Target, ribosomal subunit interface protein from Bacteroides: MMEVGIHSINFEAREHLVNFVQEGVDKLERFYENIQKAEVFLKLKADPALNKEVGIRIHVPGTELYASKTCETFEEATDEVLEALIRQLKKYKARQVS

Starting design, an 81-residue minibinder: SEKEKKKIRKQVRPVITNAKQIFGGESKDFVPTEELKKEAAKNKLEAFKKYEPYKSKMTKEQLEQYEYGKSLVEDYLKENQ

Backbone model:
């Protein structure tokens, strides 16, 4: 079972956002069952337009994988980061098989 | 032109939305810290000033929200300077 930590910077996240992020991160186990830990960093930035940043670091055997994106909403940024991490997980798995 | 109006409306939308969320309490998902508000206030006011020449390109509804969002930032700066 993957340990998940969700951290917010410059704001307090409410339940709906935390649940959305948690549910999204949990889906990563569908792509690689041996993810040891996921650390999510939600940041509200001072930028007047694009100001919701999501960064996710996942710990897998031997290394860490990381992606981040800044979008108009935390939900959009979360989805984009997860898509990027899924692509990285596929490459990581391919290297382990060879 | 209609292309220019679409461009302005798209660009100004997040500026308005973010001001309302940060200074107007219009986010259900998060509560900004005072430290973030202080850092953001000047930047957001400058963003509104950037779009002042383009008010005629906004829809009526968007212009109303623009003026409201701008007033939130201005009021914050008056209270916290």
């Amino acid at each position: 079972m993957m340990e998940v930590g969700i951290h917010s910077i410059n704001f307090e996240a409410r339940e709906h956002l935390v649940n959305f992020v948690q549910e999204g991160v949990d889906k990563l186990e569908r792509f690689y069952e041996n993810i040891q830990k996921a650390e999510v960093f939600l940041k509200l930035k001072a930028d007047p337009a694009l100001n919701k940043e999501v960064g996710i670091r996942i710990h897998v055997p031997g290394t860490e994988l990381y992606a981040s994106k800044t979008c108009e909403t935390f939900e959009e940024a979360t989805d984009e980061v997860l898509e990027a991490l899924i692509r990285q997980l596929k490459k990581y798995k391919a290297r382990q098989v060879s | 032109s209609e292309k220019e109006k679409k461009k302005i409306r798209k660009q100004v939308r997040p500026v308005i939305t973010n001001a309302k969320q940060i200074f107007g309490g219009e986010s259900k998902d998060f509560v900004p810290t005072e430290e973030l508000k202080k850092e953001a206030a000047k930047n957001k006011l400058e963003a509104f000033k950037k779009y002042e020449p383009y008010k005629s390109k906004m829809t009526k509804e968007q212009l109303e929200q623009y003026e409201y969002g701008k007033s939130l930032v201005e009021d914050y700066l008056k209270e916290n300077q």

All structures and binding outcomes here are predictions, with no experimental measurements behind them.

## Trial 1

When introduced together, Q to E at position 21, E to K at 46, Y to F at 66 and G to A at 69 improve predicted binding. Of these binder positions, only 21 steadily touches the target: its hydrogen bond to target K52 becomes a salt bridge. Nearby, binder N18 gains packing against target N51. Pairing a carboxylate with the lysine is a plausible source of the gain, but the trial does not isolate it. All four changes enter the working design.

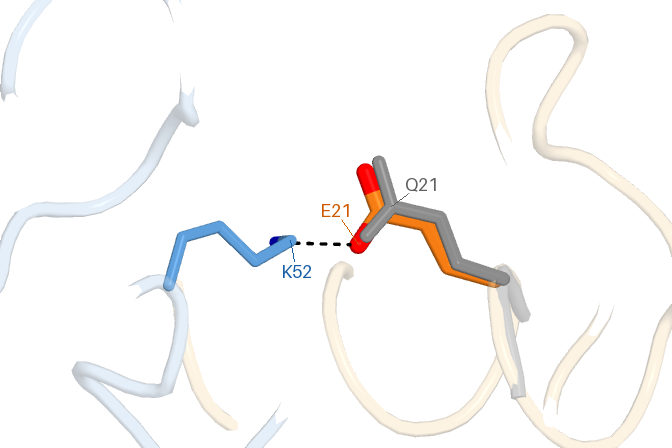
Q to E at position 21 beside target K52, with the old side chain gray, the new one orange and the target blue. Dashes in these pictures mark polar contacts in a single prediction; a bond that most other predictions lack is treated as absent in the text.

## Trial 2

K to E at position 28 on the binder: predicted binding about flat against the working design. The loop lysine only grazes target R14, and the glutamate grazes target R14 and H16. No salt bridge forms with the arginine, which may be why reversing the charge matters so little. The working design keeps K28.

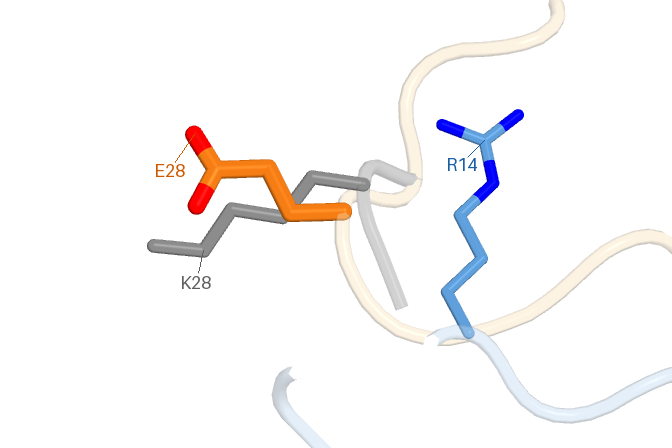
K to E at position 28, with target R14.

## Trial 3

Under V to I at position 15 and N to H at 43, computed affinity goes up. Binder V15 only brushes target P48 and A49, whereas the larger isoleucine rests against P48. Position 43 trades a hydrogen bond to the backbone of target A46 for packing on that residue. The backbone of binder S27 gains a hydrogen bond to target R14, while binder N18 loses its packing on target N51 and binder D29 its bond to target H16. Fuller coverage of the target loop around P48 probably helps. Both changes are carried forward.

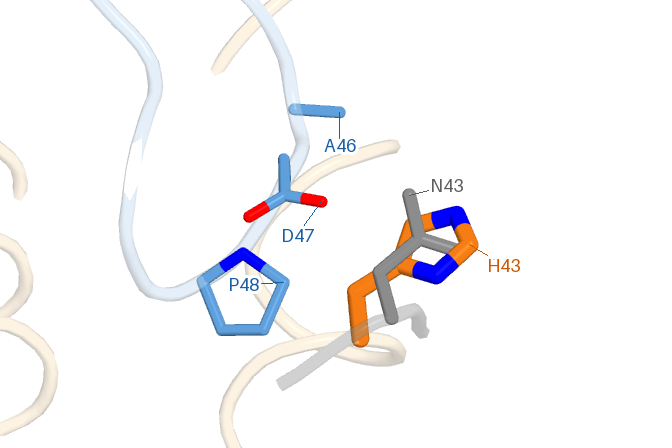
N to H at position 43, with target A46, D47 and P48.

## Trial 4

For the variant with T to S at position 59, modelled binding is essentially unchanged. Neither side chain makes lasting contact with the target from this binder loop, so the missing methyl group has no evident role at the interface. The change is not kept.

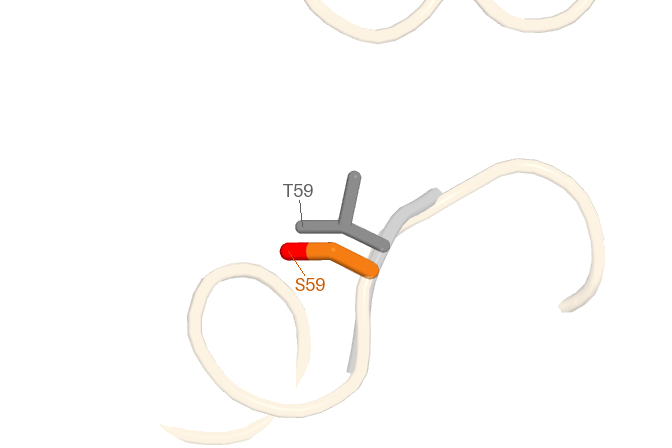
T to S at position 59, with no target residue near enough to draw.

## Trial 5

D to L at position 29 — predicted call: far worse. Leucine removes a negative charge near target E75, keeps the backbone hydrogen bond to target R14, and lies against H16 as well as L17. The losses are farther along the binder: P32 leaves target L44, T33 loses its backbone pairing with target N10, and L36 comes off N10. The aspartate may help set the path of the following strand despite its unfavorable neighbor. Binder D29 stays.

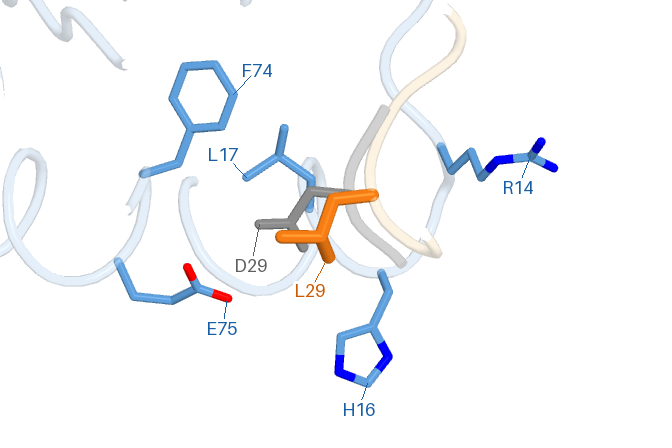
D to L at position 29, with target R14, H16, L17 and E75.

## Trial 6

R to Q at position 13, F to M at 30, T to V at 33 and A to L at 40, compared with the working design, produce much looser predicted binding. Binder Q13 loses the salt bridge to target E72, and M30 no longer reaches target F74. Binder V33, lacking a hydroxyl, drops the side-chain hydrogen bond to the backbone of target N10, while L40 still meets target A46. Bonds from binder N18 and K44 to the target loop's backbone also go. Any of these losses could contribute, and nothing is kept.

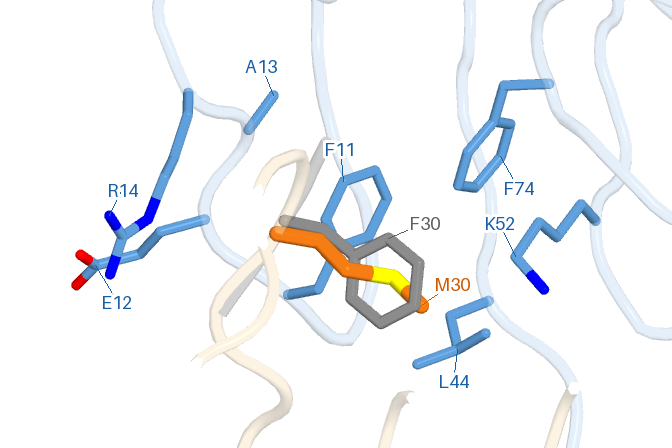
F to M at position 30, with target F11, L44, K52 and F74.

## Trial 7

When introduced into this binder, E to D at position 21 greatly impairs predicted binding. The salt bridge to target K52 survives, but binder N18 loses its own hydrogen bond to K52 and picks up contacts with target D47 and P48. Binder I15 adds contact with target A49. Aspartate is one methylene shorter, so reaching the lysine may distort the neighboring polar network. Charge alone does not seem sufficient, and binder E21 stays.

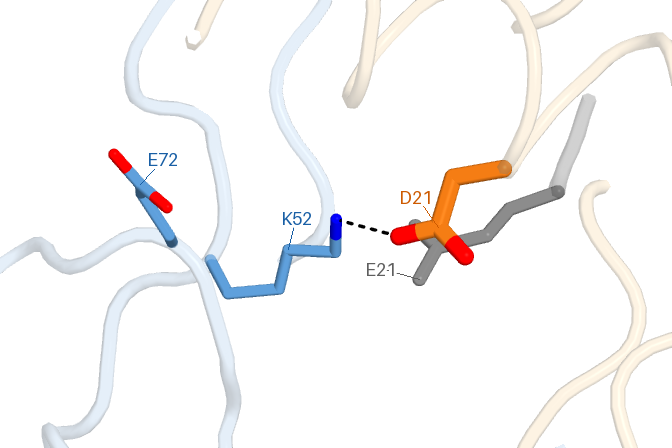
E to D at position 21, with target K52 and E72.

## Trial 8

F to K at position 30 and A to G at 47 on the binder: predicted binding sharply down. The variant has no reliable placement on the target, so its contacts cannot be read. In the working design, F30 sits among target F11, L44, K52 and F74, and A47 touches target P48. Lysine would put a charge in a largely nonpolar pocket beside another lysine, while glycine removes a contact and tends to loosen helices. Either could be responsible, and both are dropped.

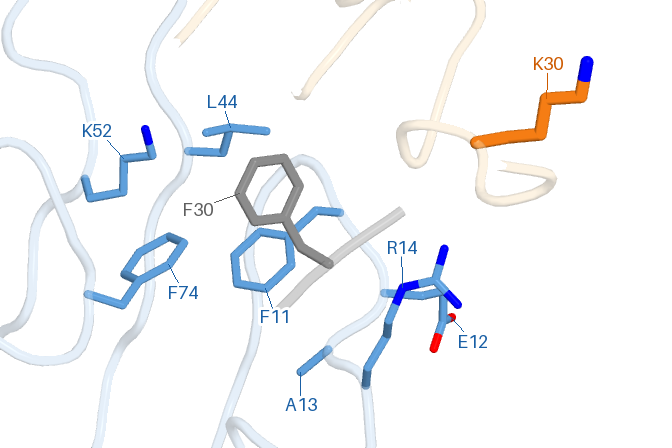
F to K at position 30, laid onto the earlier design's pose, with target F11, L44, K52 and F74.

## Trial 9

Under N to L at position 18 and T to S at 33, expected affinity falls steeply. The amide of binder N18 hydrogen-bonds to target N51 and K52 and to the backbone of P48 and A49. Leucine cannot do this and merely leans on N51. Binder S33 keeps a side-chain bond to target N10 but loses the backbone pairing, and packing thins along target L44, K45 and A46. Both polar anchors appear weakened, and neither change is kept.

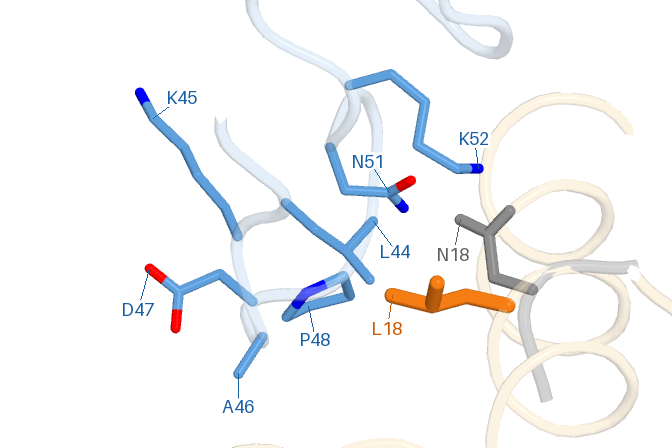
N to L at position 18, with target P48, N51 and K52.

## Trial 10

For the variant with E to D at position 21 and A to V at 40, predicted binding deteriorates greatly. Binder D21 still pairs with target K52, and V40 still touches target A46. However, binder N18 loses its bond to target N51, and binder L36 and E39 come away from target K45 and A46, respectively. Aspartate alone gives a large drop in trial 7, so the valine's effect is unclear. The working design stands.

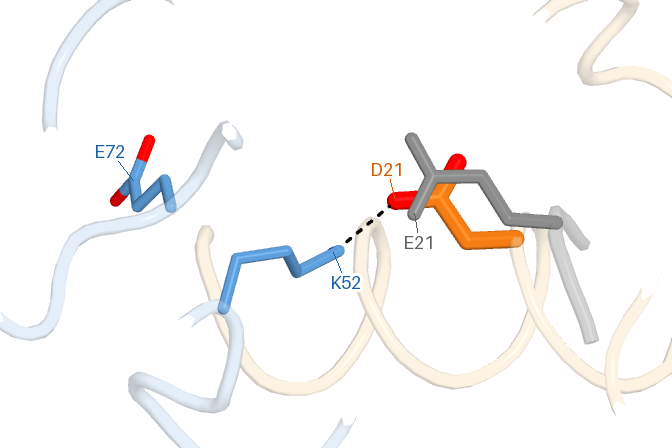
E to D at position 21 in this variant, with target K52 and E72.

## Trial 11

I to L at position 15, F to W at 30, P to E at 32 and A to L at 40 — predicted call: far worse. No trustworthy bound arrangement emerges. The original side chains cover target P48, the pocket between F11 and F74, L44 and A46. Tryptophan may overfill that pocket, and glutamate would put a charge against nonpolar L44, but these remain guesses without new contacts to inspect. All four changes are discarded.

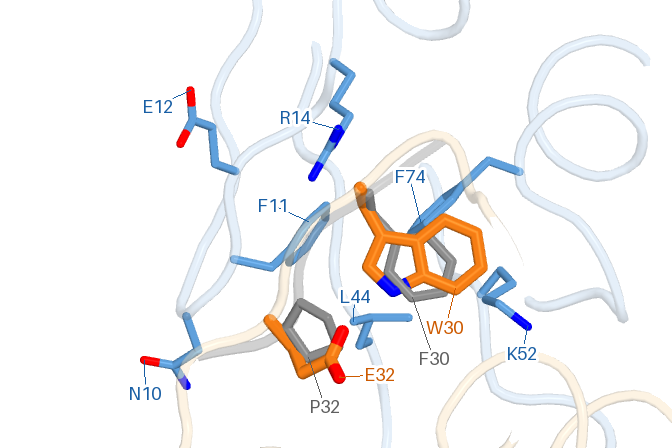
F to W at position 30 and P to E at 32, with target F11, L44 and F74.

## Trial 12

R to N at position 13, N to E at 18, T to H at 33 and A to V at 47 produce looser modelled binding than the working design. Binder N13 does not reach target E72, and E18 retains only the bond to the backbone of target A49. Binder H33 loses threonine's side-chain bond but preserves backbone pairing with target N10, adding contact with target F11 and a hydrogen bond to E12. Binder V47 stays on target P48. The losses apparently outweigh the additions, and none of the changes is kept.

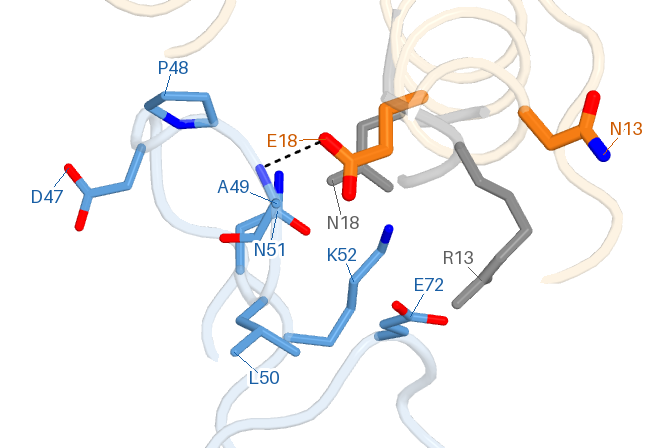
N to E at position 18 and R to N at 13, with target A49, N51, K52 and E72.

## Trial 13

When introduced together, P to K at position 14, N to R at 18, K to Q at 28 and E to K at 39 severely impair predicted binding. Binder K14 gives up proline's packing for a salt bridge to target E72, but binder R13 loses its own, so the pairing simply moves. Binder R18 bonds only to the backbone of target A49, suggesting that arginine fits asparagine's site poorly. Binder Q28 remains marginal, and K39 hardly reaches target A46. The set is dropped.

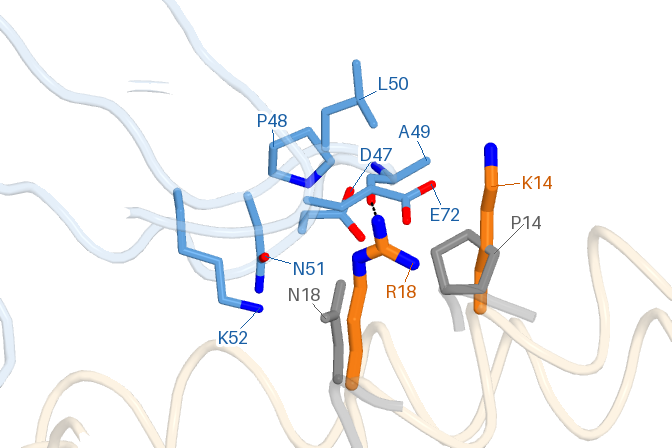
N to R at position 18 and P to K at 14, with target A49, N51, K52 and E72.

## Trial 14

K to E at position 6, E to K at 21, K to L at 44 and K to Y at 57 on the binder: computed binding down. Positions 6 and 57 make no sustained target contact. Reversing the charge at 21 removes the salt bridge to target K52, a likely cost. Binder L44 stays against target P48 but cannot bond to the backbone of D47, and binder N18 loses its bond to target N51. These effects cannot be separated, and the working design is unchanged.

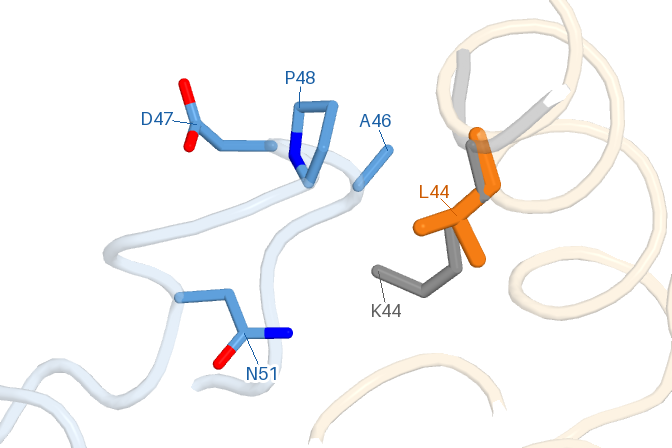
K to L at position 44, with target D47, P48 and N51.

## Trial 15

Under N to S at position 18, E to Q at 21, K to A at 28 and L to F at 36, predicted affinity drops a long way. Binder S18 only skims target P48 and N51, apparently too short for asparagine's bonds, and Q21 reduces the salt bridge with target K52 to a hydrogen bond. Binder A28 stays peripheral, and F36 touches the same target residues as leucine. Binder S27 and T33 also lose hydrogen bonds. Weakened polar contacts seem the likeliest cause, and nothing is carried forward.

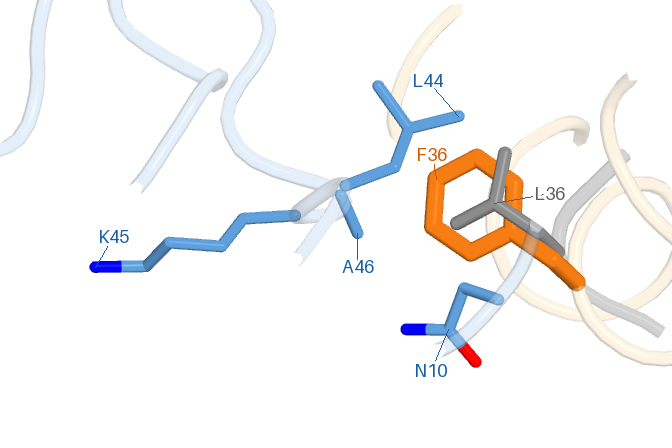
L to F at position 36, with target N10, L44, K45 and A46.

## Trial 16

For the variant with R to K at position 13 and I to V at 15, binding is predicted to deteriorate. Lysine keeps the positive charge but not the salt bridge to target E72, perhaps because it lacks arginine's reach. Valine retreats to a glancing contact with target P48, and binder S27 loses its backbone bond to target R14. This agrees with trial 3, though neither trial isolates position 15. Binder R13 and I15 stay.

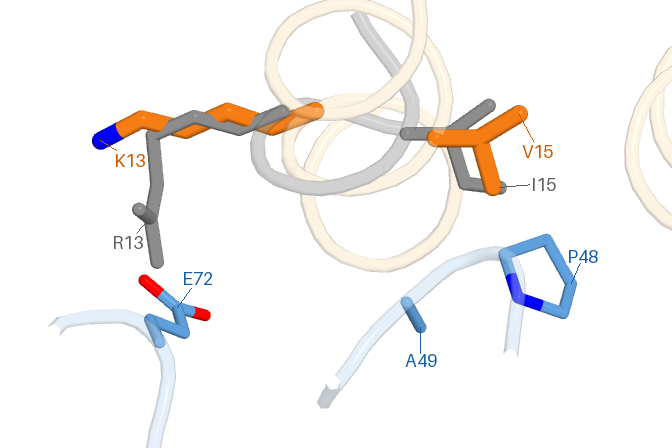
I to V at position 15 and R to K at 13, with target P48, A49 and E72.

## Trial 17

K to F at position 44 — predicted call: better. Phenylalanine gives up lysine's hydrogen bond to the backbone of target D47 but remains against target P48, which binder H43 now touches too. Binder N18 loses its bond to target N51. Aromatic rings often stack well on proline, and that fit may more than repay the lost bonds. Leucine gives similar contacts in trial 14, where other changes obscure its effect. F44 joins the working design.

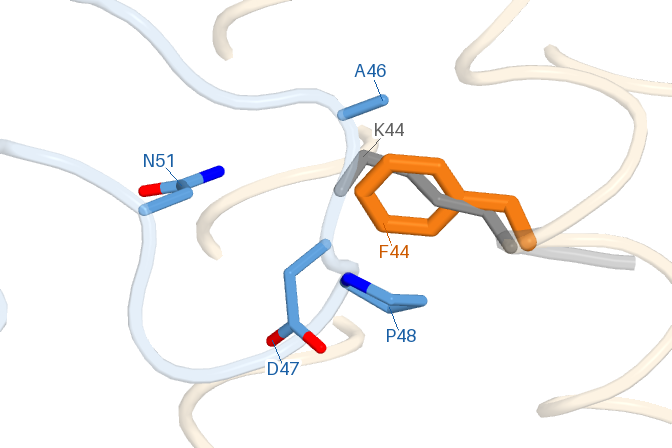
K to F at position 44, with target A46, D47, P48 and N51.

## Trial 18

I to L at position 15 and E to D at 39, compared with the working design, produce roughly equivalent predicted binding. Binder L15 and D39 keep only faint contact with target P48 and A46, respectively, and binder H43 comes off A46. The contacts do not explain why these losses cost so little. Neither change is adopted.

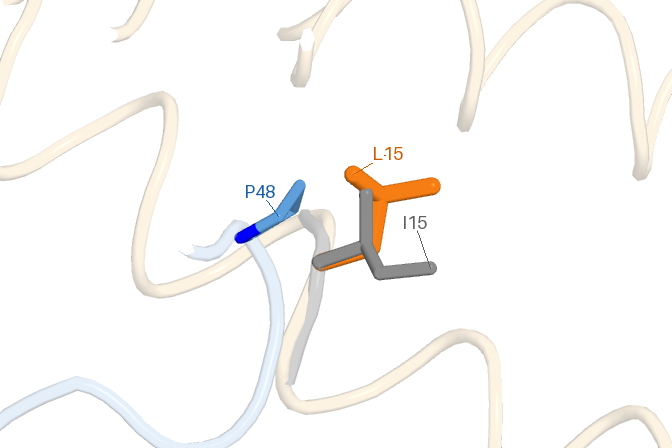
I to L at position 15, with target P48.

## The final design

The best design comes from trial 17 and carries the changes of trials 1, 3 and 17: I15, E21, H43, F44, K46, F66 and A69. It is predicted to bind far better than the start, with a confidently modelled interface.

Final sequence: SEKEKKKIRKQVRPIITNAKEIFGGESKDFVPTEELKKEAAKHFLKAFKKYEPYKSKMTKEQLEQFEYAKSLVEDYLKENQ

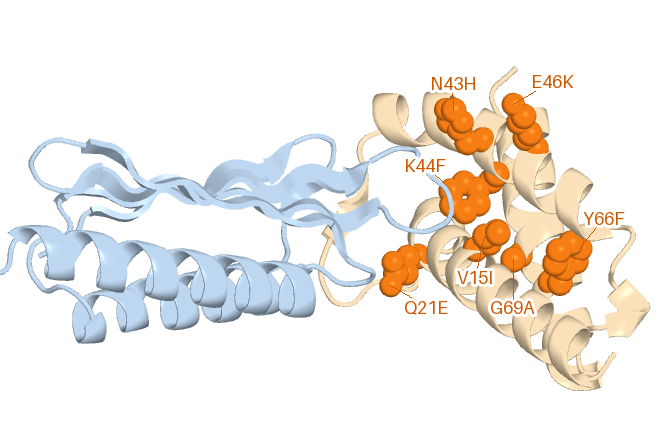
The whole final complex, with the target pale blue, the binder pale orange and side chains that differ from the start as orange spheres.

## What the target wants

The predictions favor a short binder strand and its flanking loops paired with the target backbone, joining binder D29, V31 and T33 to target R14, E12 and N10. From this strand, phenylalanine at 30 fills the pocket of target F11, L44, K52 and F74, and threonine at 33 adds a hydroxyl bond.

They also favor nonpolar and aromatic cover on the target loop, with binder I15, H43, F44 and A47 around target P48, and binder L36, E39 and A40 against target A46. On the binder's first helix, length appears to matter alongside polarity: arginine at 13 for target E72, asparagine at 18 for the loop backbone and target K52, and glutamate at 21 for the same lysine. Binder positions 28 and 59 tolerate the changes tried.

The clearest things to avoid are aspartate at 21 and leucine at 29, each predicted to be very costly alone. Every variant replacing binder R13, N18 or F30 also fares worse, though always alongside other changes, so the predictions favor leaving those three in place.